# Nanobody mutations at the interface with Brochothrix YmcA

Target, the YmcA protein of Brochothrix (possibly a single domain): MFSEEDILNKTAELTAAIQRTEEVAFYREVEKQIENNQKIATRIASIKALQKEVVNLEHYKKVNAAKAINDEIDAIQASINELPIVQQFRQSQVDVNELLQLMMRNMTLAVNNEMEEPTNR

Starting nanobody, numbered sequentially rather than by an antibody scheme: QVQLQESGGGLVQAGGSLRLSCTVSGRTFSTFTLGWFRQAAGKGREFVAAMDWDTDVTYHTDSVKGRFTISKDSAKNTMYLQMNSLKPEDTAVYYCAHLYFPFSAYKPSEYANWGQGTQVTVSS

This is the structural model for those sequences.
């Protein structure tokens, strides 16, 4: 018969194994490549500068100028989204999240089964 | 991956105040944005406010400007939403969310990670 402690220990072992999975390793490698990408960093800095300018233009109710800057922001955002490494990063987040959701479901089922299994004998 | 934990919700009378907290754990890029969204019963998630973590630039939806203030404590990796002059229409579940790239901070579809939410209820 498995104790509550045995179930928690087995869940911890599964969690550690999941952390070492190829999905998590791939996510971390892609994350590192994105953070070190100078073209992405430059485009992010440009977007942030333009966002500050939009705030100022809206404060002075310069609607047409603000729209033009927002259109420029959208173009730069699209250029980042087109990069294969960014698409891979977004997909790897989905893959890791699905893995974590499966782990949480399995942990919940294991706890519920322990509570519902024969409680005598 | 980034994990978010909200707290500070509750029941308050109209005109009252609450402060929400969002604690960030895990590693992210050197730059990122944290946002607050809210979801009233039967509605979609609505943008409330956001802050660029590295520049402290903030954004607010028009309906909360002057009433809500976003701030942070970098030592605690915590973002706050100070909500003053609360109205019954502010009643919702409030979510903290994390955005890796400086995309449109008002679009929920751009945010990668979400907290589980904290209920705010404003009675008349």

All structures and outcomes below were computed, and none was confirmed by experiment.

## Step 1: S104L

Ser104, in the nanobody's CDR3, only grazed the target's Gln77. Replacing it with leucine was predicted to be harmful. The mutant had no reliable placement on the target, which left the cause unclear, and the starting design remained the parent.

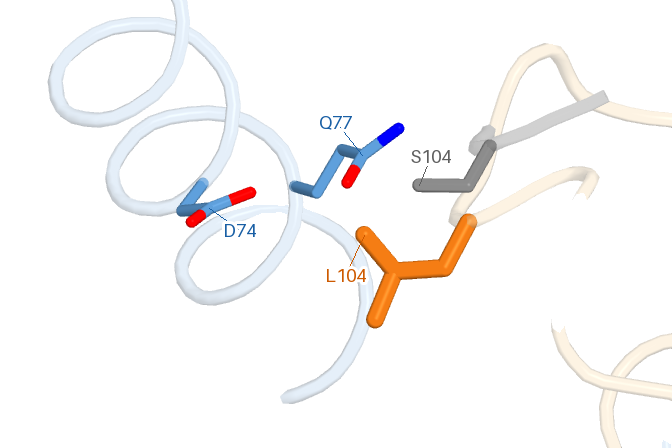
S104L near target Asp74 and Gln77, with the old side chain gray, the new one orange and target residues blue. The close-ups each come from a single predicted structure, whose polar contacts are dashed; the description keeps to bonds found in a majority of the models.

## Step 2: T55D, F103T and S104L

This step repeated S104L and added mutations at CDR2 Thr55, which brushed target Lys48, and CDR3 Phe103, which lay against target Gln77, Ile80 and Asn81. The modelled interface deteriorated, and its geometry became uncertain. Losing the ring may have cost packing, but S104L alone had already been unfavorable.

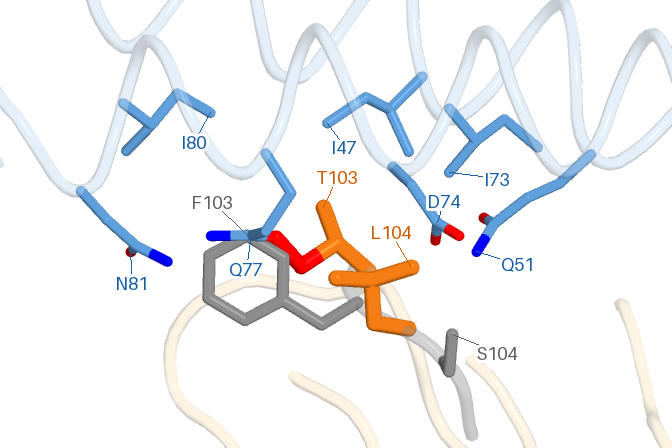
F103T and S104L with nearby target residues, including Gln77, Ile80 and Asn81.

## Step 3: R27I

Isoleucine replaced CDR1 Arg27, which had marginal contact with target Glu31. The result was a predicted loss, without a dependable binding mode. The positive charge may have complemented the target's nearby Glu31 and Glu35 even without close contact.

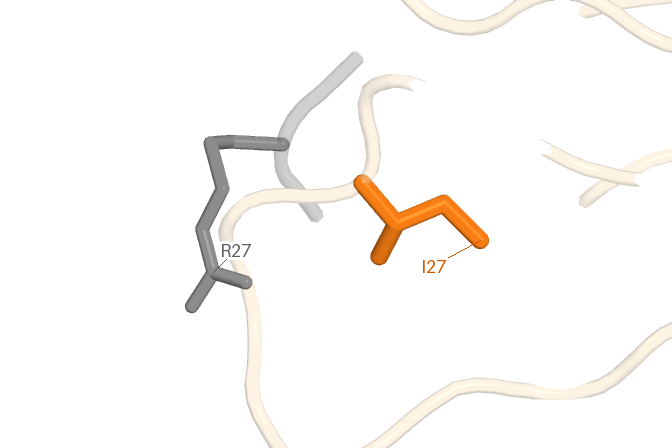
R27I, with no target residue close enough to be drawn.

## Step 4: Y100L

Tyr100 in CDR3 hydrogen-bonded to the target's Tyr27 and rested against its Phe89 and Gln93. Leucine here was predicted to destabilize the complex, and no convincing arrangement emerged. It kept hydrophobic character but offered neither a ring nor a hydroxyl, and either could have mattered.

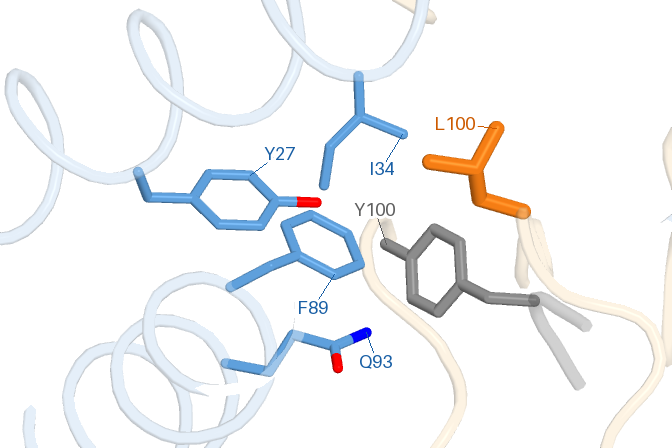
Y100L among target Tyr27, Ile34, Phe89 and Gln93.

## Step 5: Y100I

The same tyrosine, with its hydrogen bond and aromatic packing, was changed to isoleucine. This was computed to be unfavorable, again with uncertain docking. A second aliphatic shape suggested that hydrophobicity alone was not enough here.

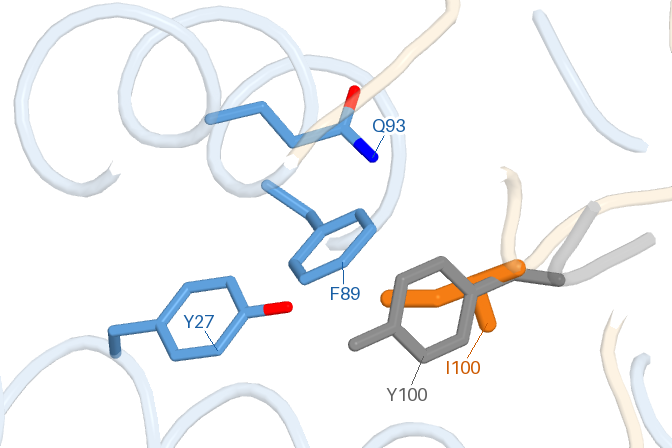
Y100I beside target Tyr27, Phe89 and Gln93.

## Step 6: F103L

Leucine replaced the nanobody's Phe103, whose ring covered target Gln77, Ile80 and Asn81. The modelled interface deteriorated, and no new contacts could be trusted. This single mutation suggested that the patch needed a broad, flat side chain, which would also fit the result with threonine.

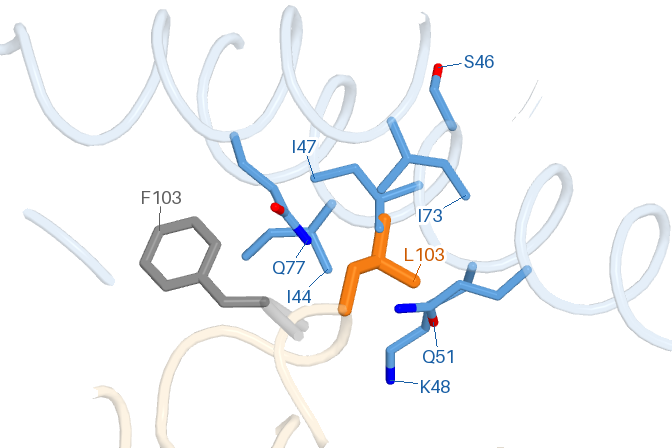
F103L laid onto the parent's pose, near target residues including Ile47, Gln51 and Gln77.

## Step 7: D52Y, F101L and P102V

The nanobody's Asp52, in CDR2, lightly touched target Lys48 and Gln51. In CDR3, Phe101 nestled among target Ile34, Ile44, Val86 and Phe89, while Pro102 met target Ile44, Ile47 and Lys48 and made backbone hydrogen bonds to Gln51 and Gln77.

Mutating all three was predicted to be harmful and left the binding mode unresolved. Disturbed hydrophobic packing was a plausible cause, though no one mutation could be blamed.

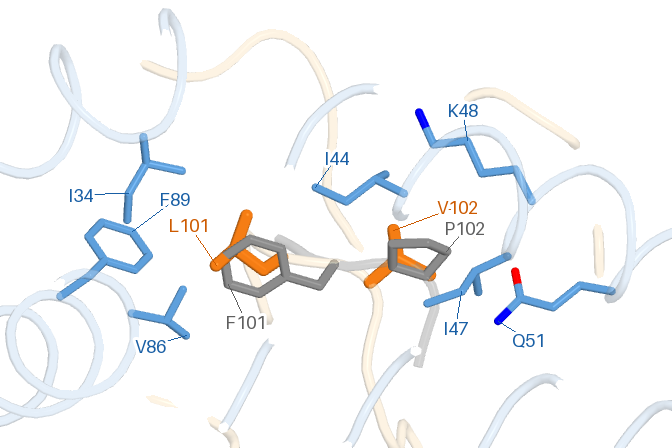
F101L and P102V amid target Ile34, Ile44, Ile47, Lys48, Gln51, Val86 and Phe89.

## Step 8: P102M

Here Pro102 alone became methionine, in the spot where it lay against target Ile44, Ile47 and Lys48. A predicted loss followed, with no trustworthy pose. Proline restricts the backbone, so it may have held the loop in a shape suited to both packing and hydrogen bonding.

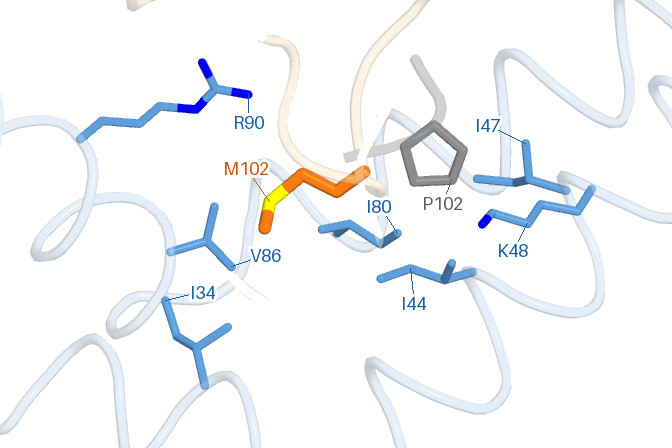
P102M laid onto the parent's pose, near target residues including Ile44, Ile47 and Lys48.

## Step 9: D54S, V57I and Y100R

In CDR2, Asp54 formed a salt bridge with target Lys48, and Val57 leaned on target Lys52. Both were mutated along with Tyr100, the partner of target Tyr27, Phe89 and Gln93. The combination was predicted to destabilize the complex, which could not be reliably modelled. Removing the acid or the tyrosine could each have been responsible.

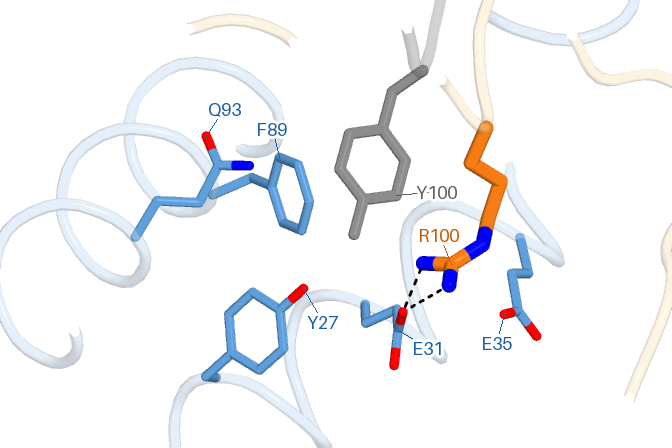
Y100R near target Tyr27, Glu31, Glu35, Phe89 and Gln93.

## Step 10: D54F

Phenylalanine took the place of Asp54, which was paired with target Lys48. The mutation was computed to be unfavorable, and the nanobody's position became doubtful. Like serine before it, phenylalanine could not form the salt bridge, pointing to a need for negative charge.

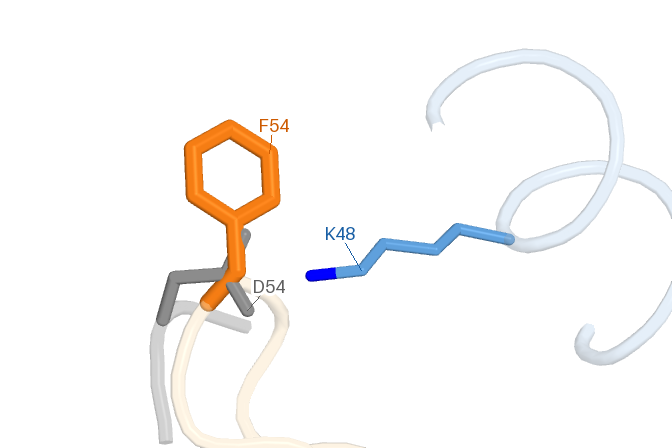
D54F laid onto the parent's pose, beside target Lys48.

## Step 11: Y100H

Histidine was substituted for Tyr100, facing target Tyr27, Phe89 and Gln93. It was predicted to be harmful and yielded no credible complex. Histidine is aromatic and can hydrogen-bond, so the site probably also depended on tyrosine's particular size and reach.

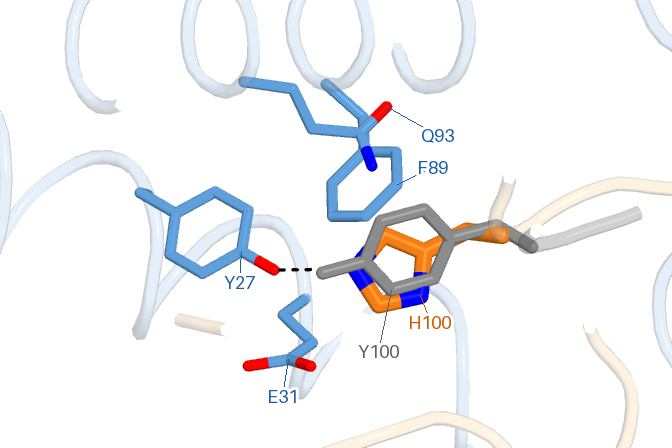
Y100H near target Tyr27, Glu31, Phe89 and Gln93.

## Step 12: S104N

Ser104, at the fringe of target Gln77, became asparagine. This was predicted to be harmless but brought no clear gain, so the starting design was still the parent. Asn104 also just skimmed Gln77. The nanobody's Phe103 gained contact with target Ile47, while Pro102 lost its backbone hydrogen bond to Gln77, and these changes may have cancelled out.

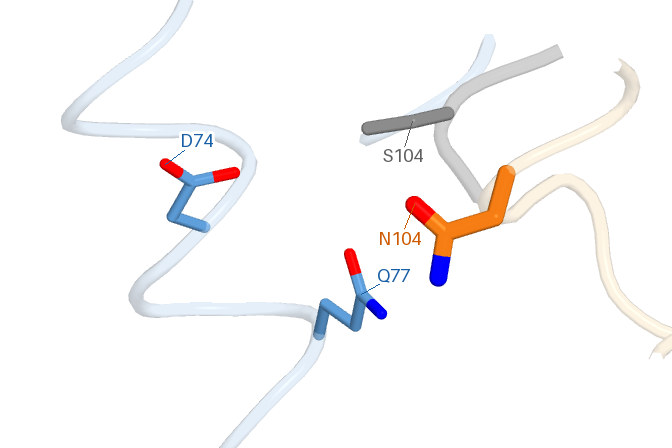
S104N beside target Asp74 and Gln77.

## Step 13: T31N

Asparagine replaced CDR1 Thr31, which made only faint contact with target Ile44 and Lys48. The modelled interface deteriorated. The mutant could not be placed with confidence, and the old contacts did not explain the loss.

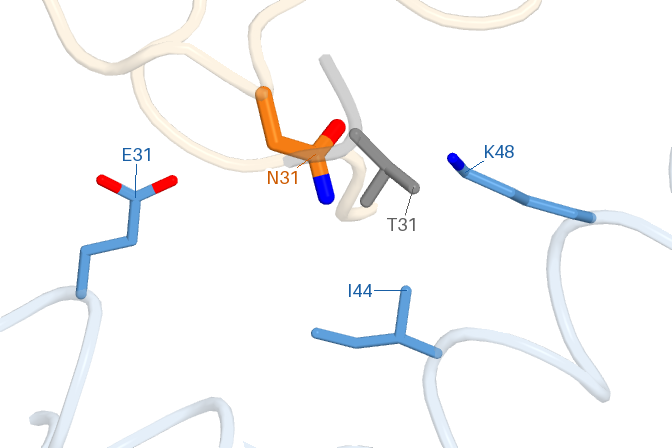
T31N near target Glu31, Ile44 and Lys48.

## Step 14: T31D, S104L and K107T

Thr31 was loosely adjacent to target Ile44 and Lys48, Ser104 grazed target Gln77, and CDR3 Lys107 had no persistent contact. Together, the three mutations produced a large predicted gain, and this design became the parent.

Asp31 pressed against target Ile44 and Lys48 and formed a salt bridge with the lysine. Leu104 made a backbone hydrogen bond to target Gln77, while Thr107 stayed out of contact. The nanobody's Thr55 now met target Lys48 and Lys52, and Val57 moved from Lys52 to Gln51. Phe101 lost its contact with target Phe89, and Pro102 with target Ile47.

The new charge pair was an attractive explanation, since neutral asparagine had been unfavorable at position 31, but T31D was never tested alone. S104L, a predicted loss by itself, was at least tolerated in this company.

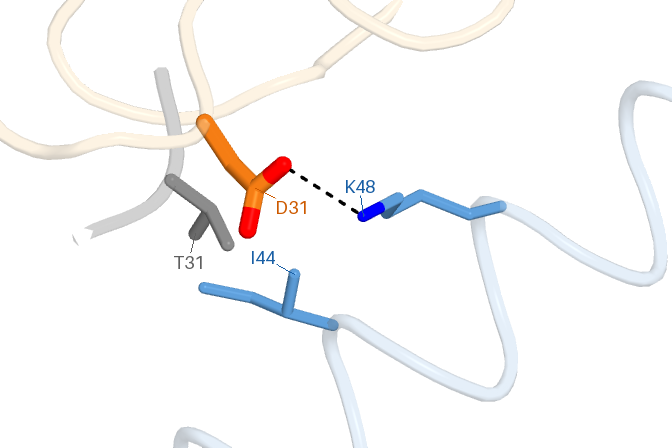
T31D beside target Ile44 and Lys48.

## Step 15: Y106T

Tyr106 in CDR3 had no lasting contact with the target. Threonine there was predicted to stabilize the complex and was carried forward. Thr106 did not engage the target either, but the backbone hydrogen bond to target Gln77 passed from Leu104 to Phe103. The benefit was probably indirect, through the shape of the loop.

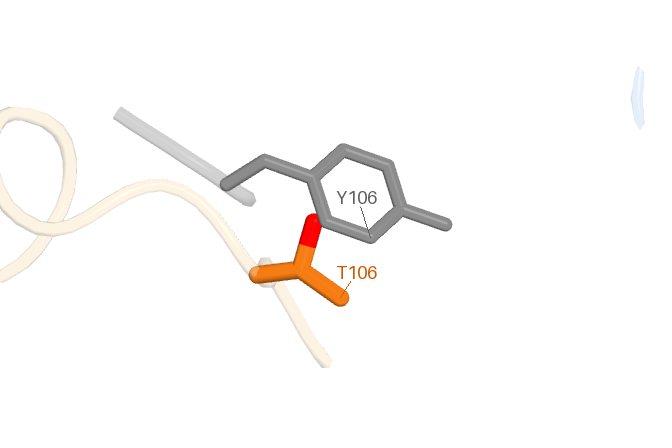
Y106T, with no target residue close enough to be drawn.

## Step 16: A112G

Ala112, late in CDR3, scarcely reached target Gln93. With glycine in its place the modelled interface improved, and the mutant became the parent. Gly112 made a backbone hydrogen bond to target Asn97. The nanobody's Glu110 gained a backbone hydrogen bond to target Arg90 and recovered the salt bridge it had made with that residue in the starting design. Dropping the methyl group may have let the backbone settle closer to the target's helix.

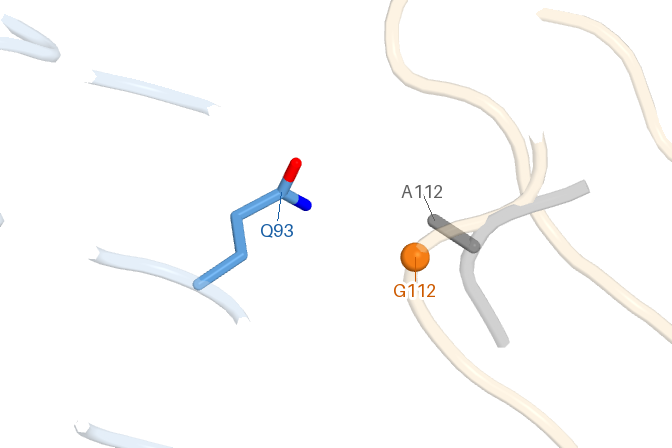
A112G near target Gln93.

## Step 17: D54G, L99V and E110D

Asp54 lay against target Lys48 and was salt-bridged to it. CDR3 Leu99 brushed target Arg90, which Glu110 held through a salt bridge and a backbone hydrogen bond. Mutating these three caused a large predicted loss, and the parent was kept.

The nanobody shifted on the target. Gly54 and Val99 made no stable contacts, and Asp110 kept only the salt bridge. In CDR1, Arg27 lost a salt bridge to target Glu35, and Phe29 came away from target Glu31 and Ile34. The result fitted the earlier losses on removing Asp54, although the other mutations may have contributed.

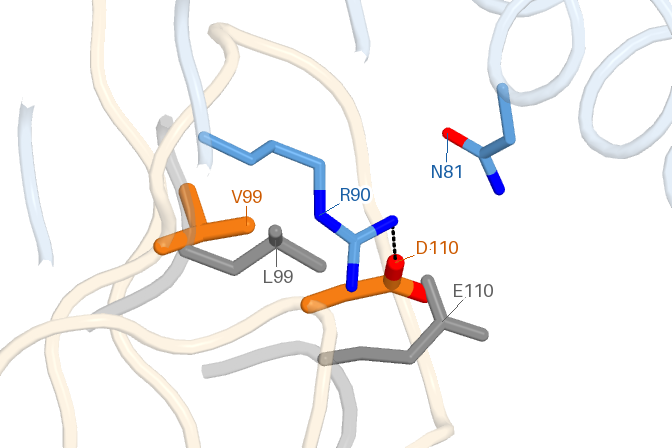
E110D and L99V near target Asn81 and Arg90.

## The final design

The best design came from step 16 and carried T31D, S104L, Y106T, K107T and A112G. Its interface was modelled with confidence and represented a large predicted gain over the start.

Final sequence: QVQLQESGGGLVQAGGSLRLSCTVSGRTFSDFTLGWFRQAAGKGREFVAAMDWDTDVTYHTDSVKGRFTISKDSAKNTMYLQMNSLKPEDTAVYYCAHLYFPFLATTPSEYGNWGQGTQVTVSS

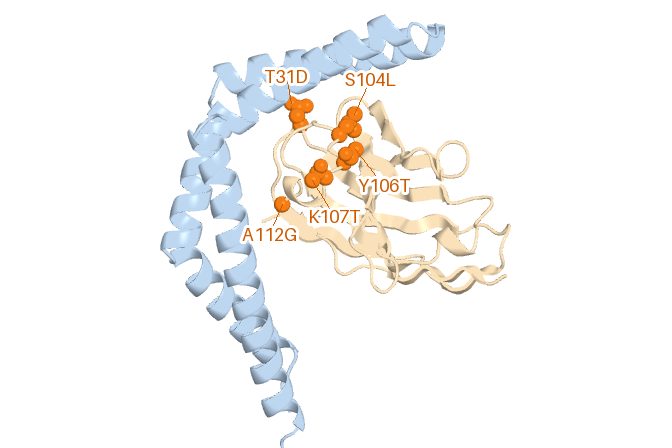
The final complex, with the target pale blue, the nanobody pale orange and the side chains that differ from the start as orange spheres.

## What the predictions favored against YmcA

The predictions favored an aromatic CDR3 laid against the target's helices. Tyr100 served target Tyr27, Phe89 and Gln93, and Phe103 covered Ile47, Gln77 and Ile80. Between them, Pro102 sat on target Ile44 and Lys48, with its backbone bonded to Gln51. Phe101 occupied the hydrophobic patch of target Ile34, Ile44, Ile80 and Val86, and CDR1 Phe29 adjoined Ile34 and Phe89, though neither ring was mutated alone.

Around that core, the models favored complementary charges: Asp31 and Asp54 at target Lys48, Arg27 at target Glu31 and Glu35, and Glu110 at target Arg90. Smaller residues suited the later part of CDR3, with threonine at 106 and glycine at 112.

The predictions argued against replacing Tyr100 or Pro102, shrinking Phe103, or removing the charge of Arg27 or Asp54. They also warned against treating lightly touching positions as free to vary, since single mutations at nanobody positions 27, 31 and 104 each brought a predicted loss.